Mutating a minibinder against proteasome subunit alpha 2

The binder covers a mostly helical surface of proteasome subunit alpha 2, where nonpolar side chains mix with polar ones and loops lie at either end. It has 65 residues, and its first helix makes most of the contact. All structures and outcomes here come from computation rather than experiment.

Target sequence: MTMPYYASAEQIMRDRSELARKGIARGRSVVVLTYRDGVLFVAENPSRALHKVSELYDRLGFAAVGKYNEFENLRRAGIVHADMRGYSYDRRDVTGRSLANAYAQTLGTIFTEQPKPYEVEICVAEIGRFGSSTPAQLYRITYDGSIADEQEFVVMGGTTEPIVTAMRESYQRDLDLESAVRLAVGALQKGGPAPAGTTEAEPRTLDVSALEVAVLDSNRPRRAFKRIAGSSLEEMLPTPAATEDAPPANGDAPS

Starting binder sequence: MSEEDAAKVDKYTTAYMKLQVITASNPGLPKEQRDRLMNAVKDTAQAFIDTVKKGAAARAARRNS

Each mutant is built on, and compared with, the best design so far, called the current lead. Mutated positions always belong to the binder.

Binder Q20, in the first helix, rests against target A77. Is binding weaker or stronger with Q to M at position 20?

Result: Weaker, by prediction. Methionine reaches target R76 and V80 as well as A77, while binder T13 loses touch with target R85. The wider contact brings no benefit, perhaps because a site beside an arginine suits a polar side chain. The starting design remains the current lead.

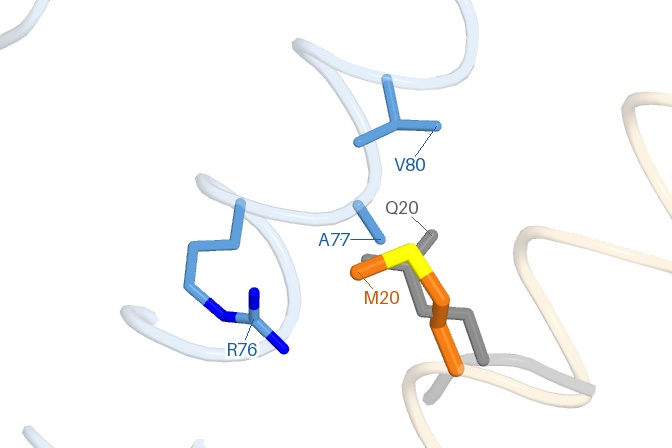
Q to M at position 20 near target R76, A77 and V80, with the old side chain gray, the new one orange and target residues blue. Dashes in these pictures mark polar contacts in a single prediction; only those that persist from model to model count as bonds in the text.

Binder K18 lies against target Q105 and T106. What is the expected effect of K to L at position 18?

Result: It is expected to diminish binding. Leucine touches target T106 and T109 but leaves Q105, and binder F48 and V52 lose contact with target M84 and S88, respectively. A branched nonpolar group may fit poorly among these polar neighbors. The mutation is dropped.

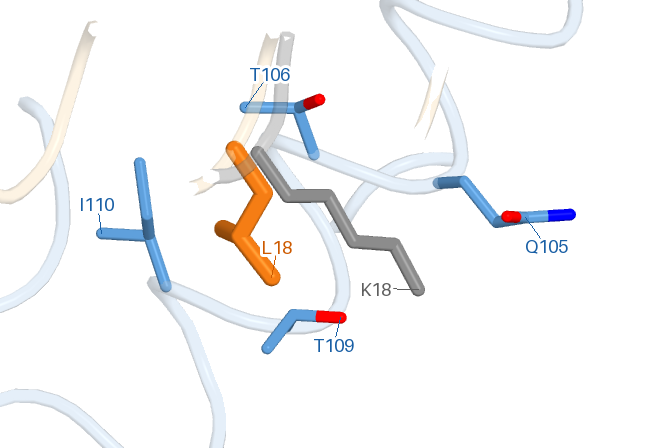
K to L at position 18, with target Q105, T106, T109 and I110.

Binder S2, in the opening loop, has no steady contact with the target. Does S to A at position 2 affect binding?

Result: It seems to: predicted binding improves. Alanine makes no steady contact either. Binder T13 gains a backbone hydrogen bond with target H81, and binder A6 loses one with target Y89. The contacts do not explain the gain, which may be indirect. This mutant becomes the current lead.

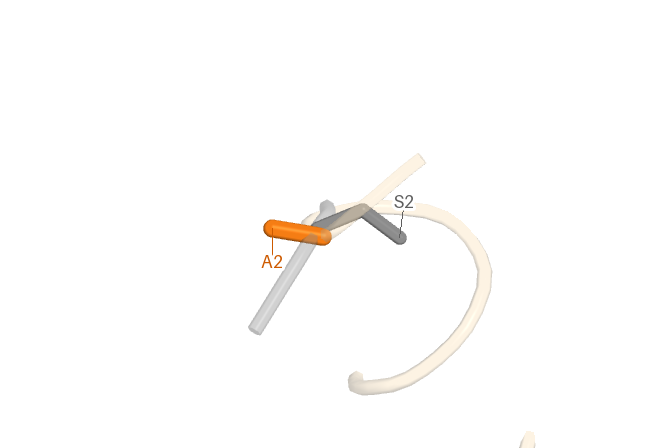
S to A at position 2, with no target residue close enough to draw.

Binder N26, in the loop between the helices, hydrogen-bonds to target Q114, while binder G55 has no steady partner. What do N to H at position 26 and G to M at position 55 do to the interaction?

Result: They loosen the modelled interaction greatly. Histidine keeps the bond to Q114 and adds contact with target P115, methionine finds no partner, and binder F48 leaves target Y87. The added bulk may disturb the fit, but neither mutation can be blamed alone. Both are discarded.

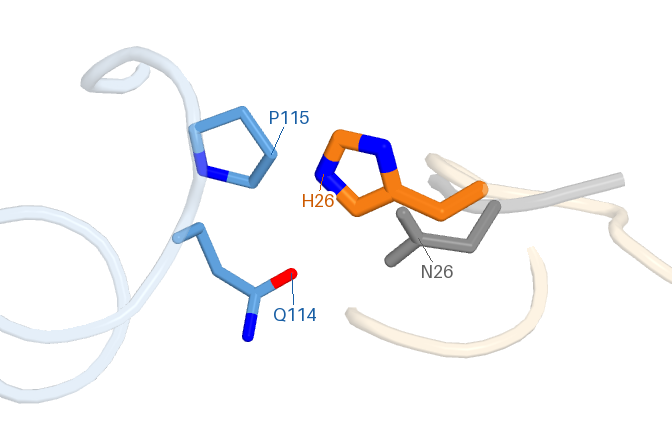
N to H at position 26, with target Q114 and P115.

Binder F48, in the second helix, sits against target M84 and Y87. Is binding weaker or stronger with F to Y at position 48?

Result: Much weaker, the prediction says. Tyrosine holds no steady target contact, and binder V52 also loses target Y87. Burying a hydroxyl without a hydrogen-bond partner is costly, which may explain why so small an addition is poorly tolerated. F48 stays.

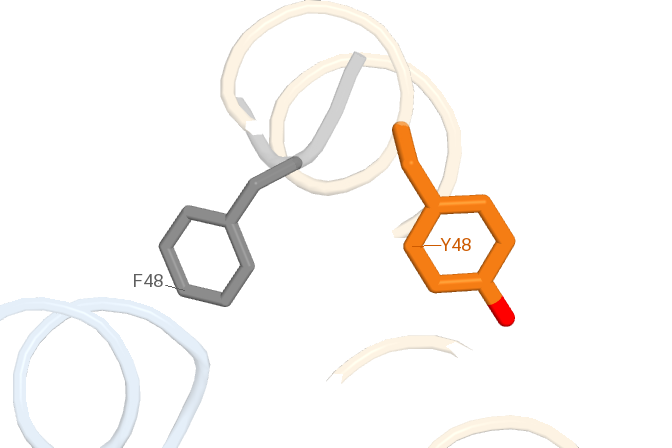
F to Y at position 48, with the old binder laid onto the new pose and no target residue close enough to draw.

Binder Y16 covers target V80 and M84, and binder Q20 meets target A77. What effect should be expected from Y to L at position 16 with Q to M at position 20?

Result: Binding is expected to diminish sharply. Leucine touches only M84, methionine touches A77 and V80, and binder N26 loses its hydrogen bond to target Q114. Leucine may cover this nonpolar patch less well than a broad ring, though the methionine was already unfavorable alone. Neither is kept.

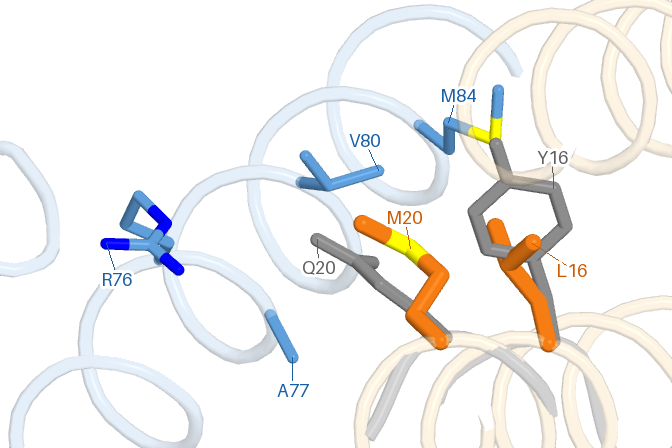
Y to L at position 16 and Q to M at position 20, with target R76, A77, V80 and M84.

Binder T14 contacts target A102 and Q105, and binder I22 contacts target Q114. Do T to M at position 14 and I to S at position 22 affect binding?

Result: They seem to: computed binding weakens greatly. Methionine keeps the same partners, serine only grazes Q114, and binder M17 loses target T106. Lost nonpolar bulk at 22 or crowding at 14 could be responsible. The current lead is unchanged.

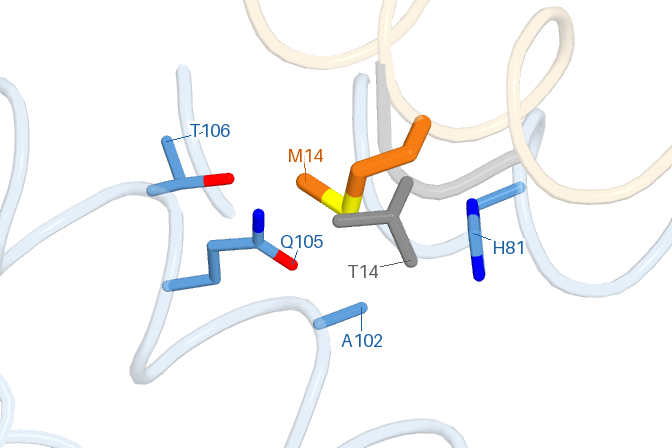
T to M at position 14, with target H81, A102, Q105 and T106.

Binder Q20 touches target A77, whereas binder T51 has no steady contact. What do Q to M at position 20 and T to V at position 51 do to the interaction?

Result: They are predicted to loosen it considerably. Methionine again spreads over target R76, A77 and V80, valine finds no partner, and binder F48 loses target Y87. This fits a preference for polarity at 20, although the valine's share is unknown. The pair is set aside.

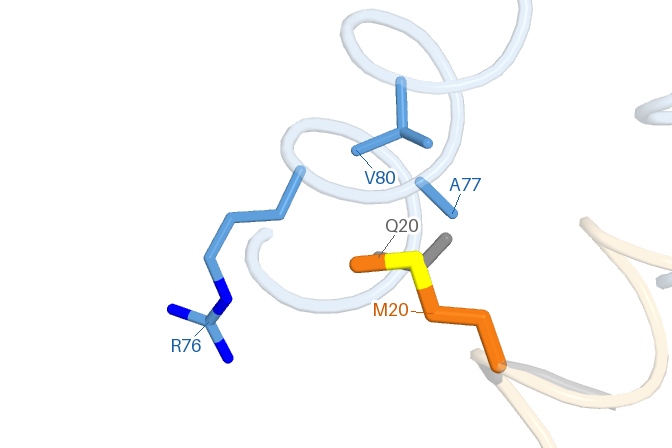
Q to M at position 20, with target R76, A77 and V80.

Binder K18 lies along target Q105 and T106, with binder Q20 against target A77. Is binding weaker or stronger with K to S at position 18 and Q to E at position 20?

Result: Stronger, in the model. Serine hydrogen-bonds to target T106, and glutamate keeps the A77 contact. Elsewhere, binder M1 gains a backbone hydrogen bond with target D93, while binder S25 loses its bond to target Y118. A small hydroxyl plausibly suits the threonine, and a negative charge may suit nearby target R76, although no salt bridge appears. The credit cannot be divided. Both mutations join A2 in the current lead.

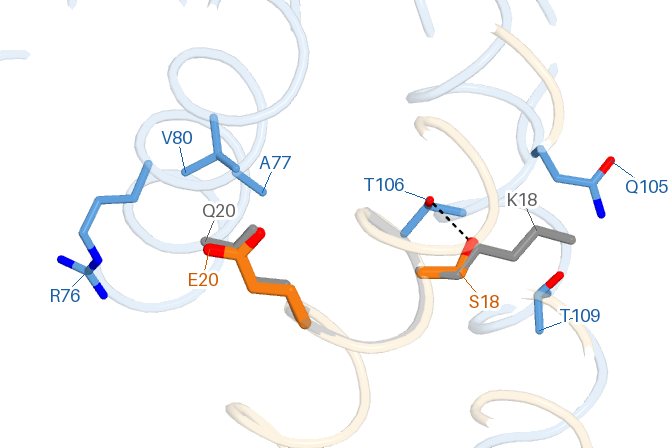
K to S at position 18 and Q to E at position 20, with target R76, A77, V80, Q105, T106 and T109.

Binder Y12 only brushes target M84. What is the expected effect of Y to R at position 12?

Result: A large loss of binding is expected. Arginine makes no steady contact, binder M1 loses target D93, and binder V9 loses target R85. So faint an original contact hardly explains this; the ring may instead support the binder's own shape. Y12 is retained.

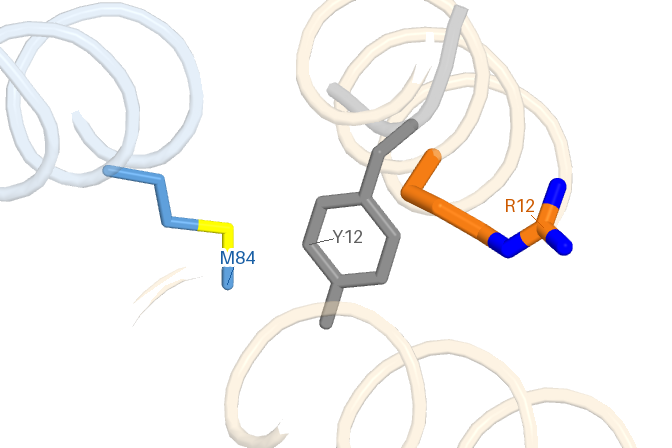
Y to R at position 12, with target M84.

With that same tyrosine just grazing target M84, does Y to L at position 12 affect binding?

Result: It seems to: predicted binding weakens greatly. Leucine also lacks a steady partner, and the same contacts of binder M1 and V9 disappear. Since a charged and a nonpolar replacement both fare badly, the ring's size or shape probably matters. The current lead stands.

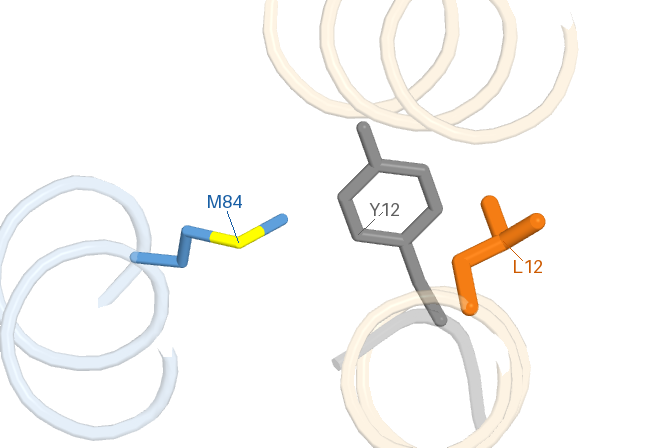
Y to L at position 12, with target M84.

Binder M1 touches target Y89 and D93, with a backbone hydrogen bond to the latter. Binder I22 now nestles against target T109, I110 and Q114. What do M to F at position 1 and I to L at position 22 do to the interaction?

Result: They loosen it greatly, by computation. Phenylalanine lies against target S88 and Y89 but loses D93, and leucine keeps only Q114. Both remain nonpolar, so a shape mismatch at either site is plausible. Neither is carried forward.

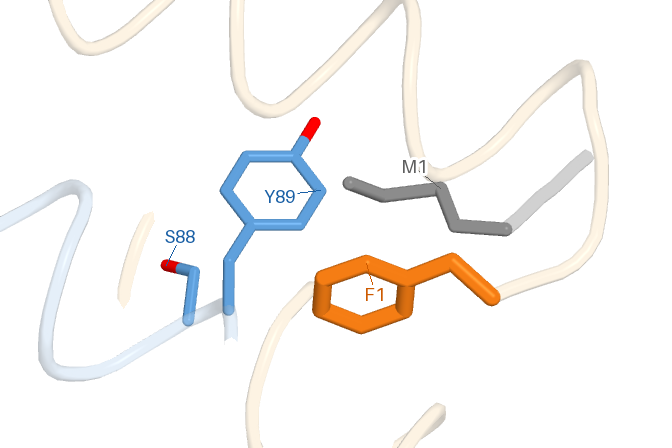
M to F at position 1 near target S88 and Y89, with the old binder laid onto the new pose.

Binder Y12 skims target M84, and binder F48 now rests on target M84 and S88. Is binding weaker or stronger with Y to N at position 12 and F to Y at position 48?

Result: Predicted to be much weaker. The binder cannot be placed reliably, so no new contacts can be described. The outcome agrees with the earlier losses at each position. Both mutations are rejected.

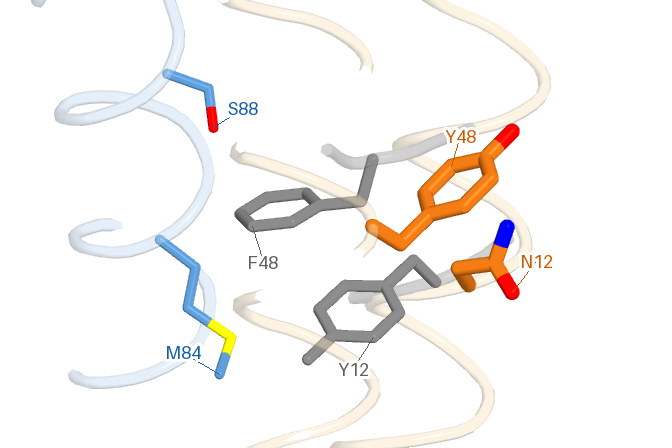
Y to N at position 12 and F to Y at position 48, with target M84 and S88.

Binder D10 forms a salt bridge with target R85 and a hydrogen bond with target S98, while binder L29 scarcely reaches target Q114. What should be expected from D to V at position 10 with L to F at position 29?

Result: Binding is expected to diminish. Valine can form neither polar bond and only brushes R85, while phenylalanine remains marginal at Q114. New hydrogen bonds to target Y118 and E113 apparently do not compensate. Losing the carboxylate is a likely cause, though it is not tested alone. The current lead holds.

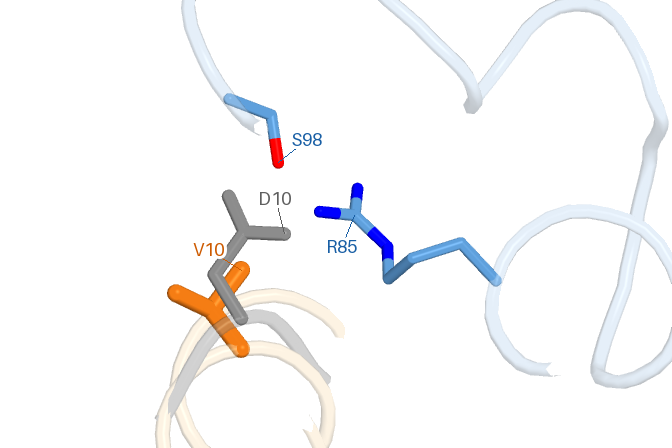
D to V at position 10, with target R85 and S98.

Binder R62, late in the second helix, forms a salt bridge with target D90. Does R to E at position 62 affect binding?

Result: It seems to: modelled binding weakens. Glutamate has no steady partner, and binder M1 loses target D93. Reversing the charge probably turns attraction to D90 into repulsion. R62 stays.

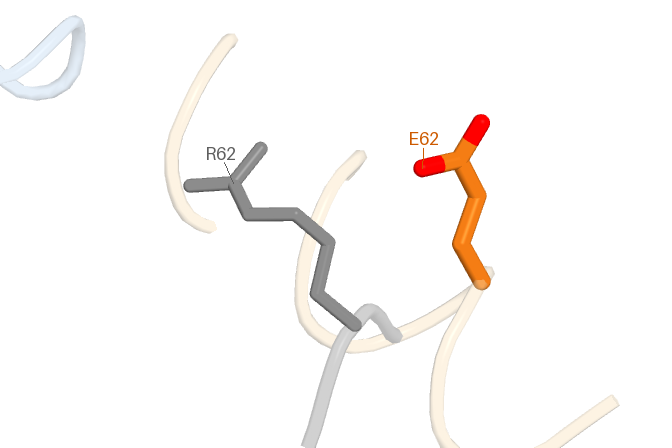
R to E at position 62, with the old binder laid onto the new pose and no target residue close enough to draw.

The best design overall carries S to A at position 2, K to S at position 18 and Q to E at position 20. It is predicted to bind far better than the start, with a confidently modelled interface.

Final binder sequence: MAEEDAAKVDKYTTAYMSLEVITASNPGLPKEQRDRLMNAVKDTAQAFIDTVKKGAAARAARRNS

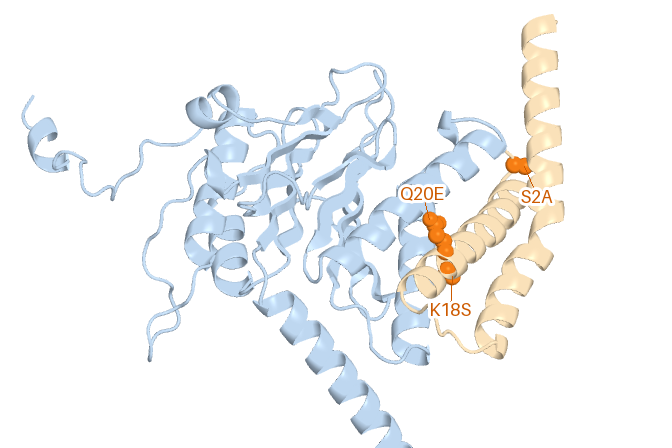
The whole final complex, with the target pale blue, the binder pale orange and side chains that differ from the start as orange spheres.

The predictions favor a largely nonpolar center. Binder M17 lies among target A77, H81, A102, Y103 and T106, and binder V21 among target N73, L74, T106 and Y118; neither is mutated, so their importance rests on contacts alone. Phenylalanine is favored at binder position 48 against target M84, and tyrosine at 12 despite its slight contact. Paired mutants tentatively support keeping binder Y16 and I22.

Around that center, the predictions favor matched polar groups: binder T13 at target H81, an acid at binder position 10 for target R85, a base at 62 for target D90, and serine at 18 together with glutamate at 20. Alanine is preferred to serine at 2. They disfavor leucine at 18, methionine at 20, a hydroxyl on the ring at 48, loss of the ring at 12 and charge reversal at 62.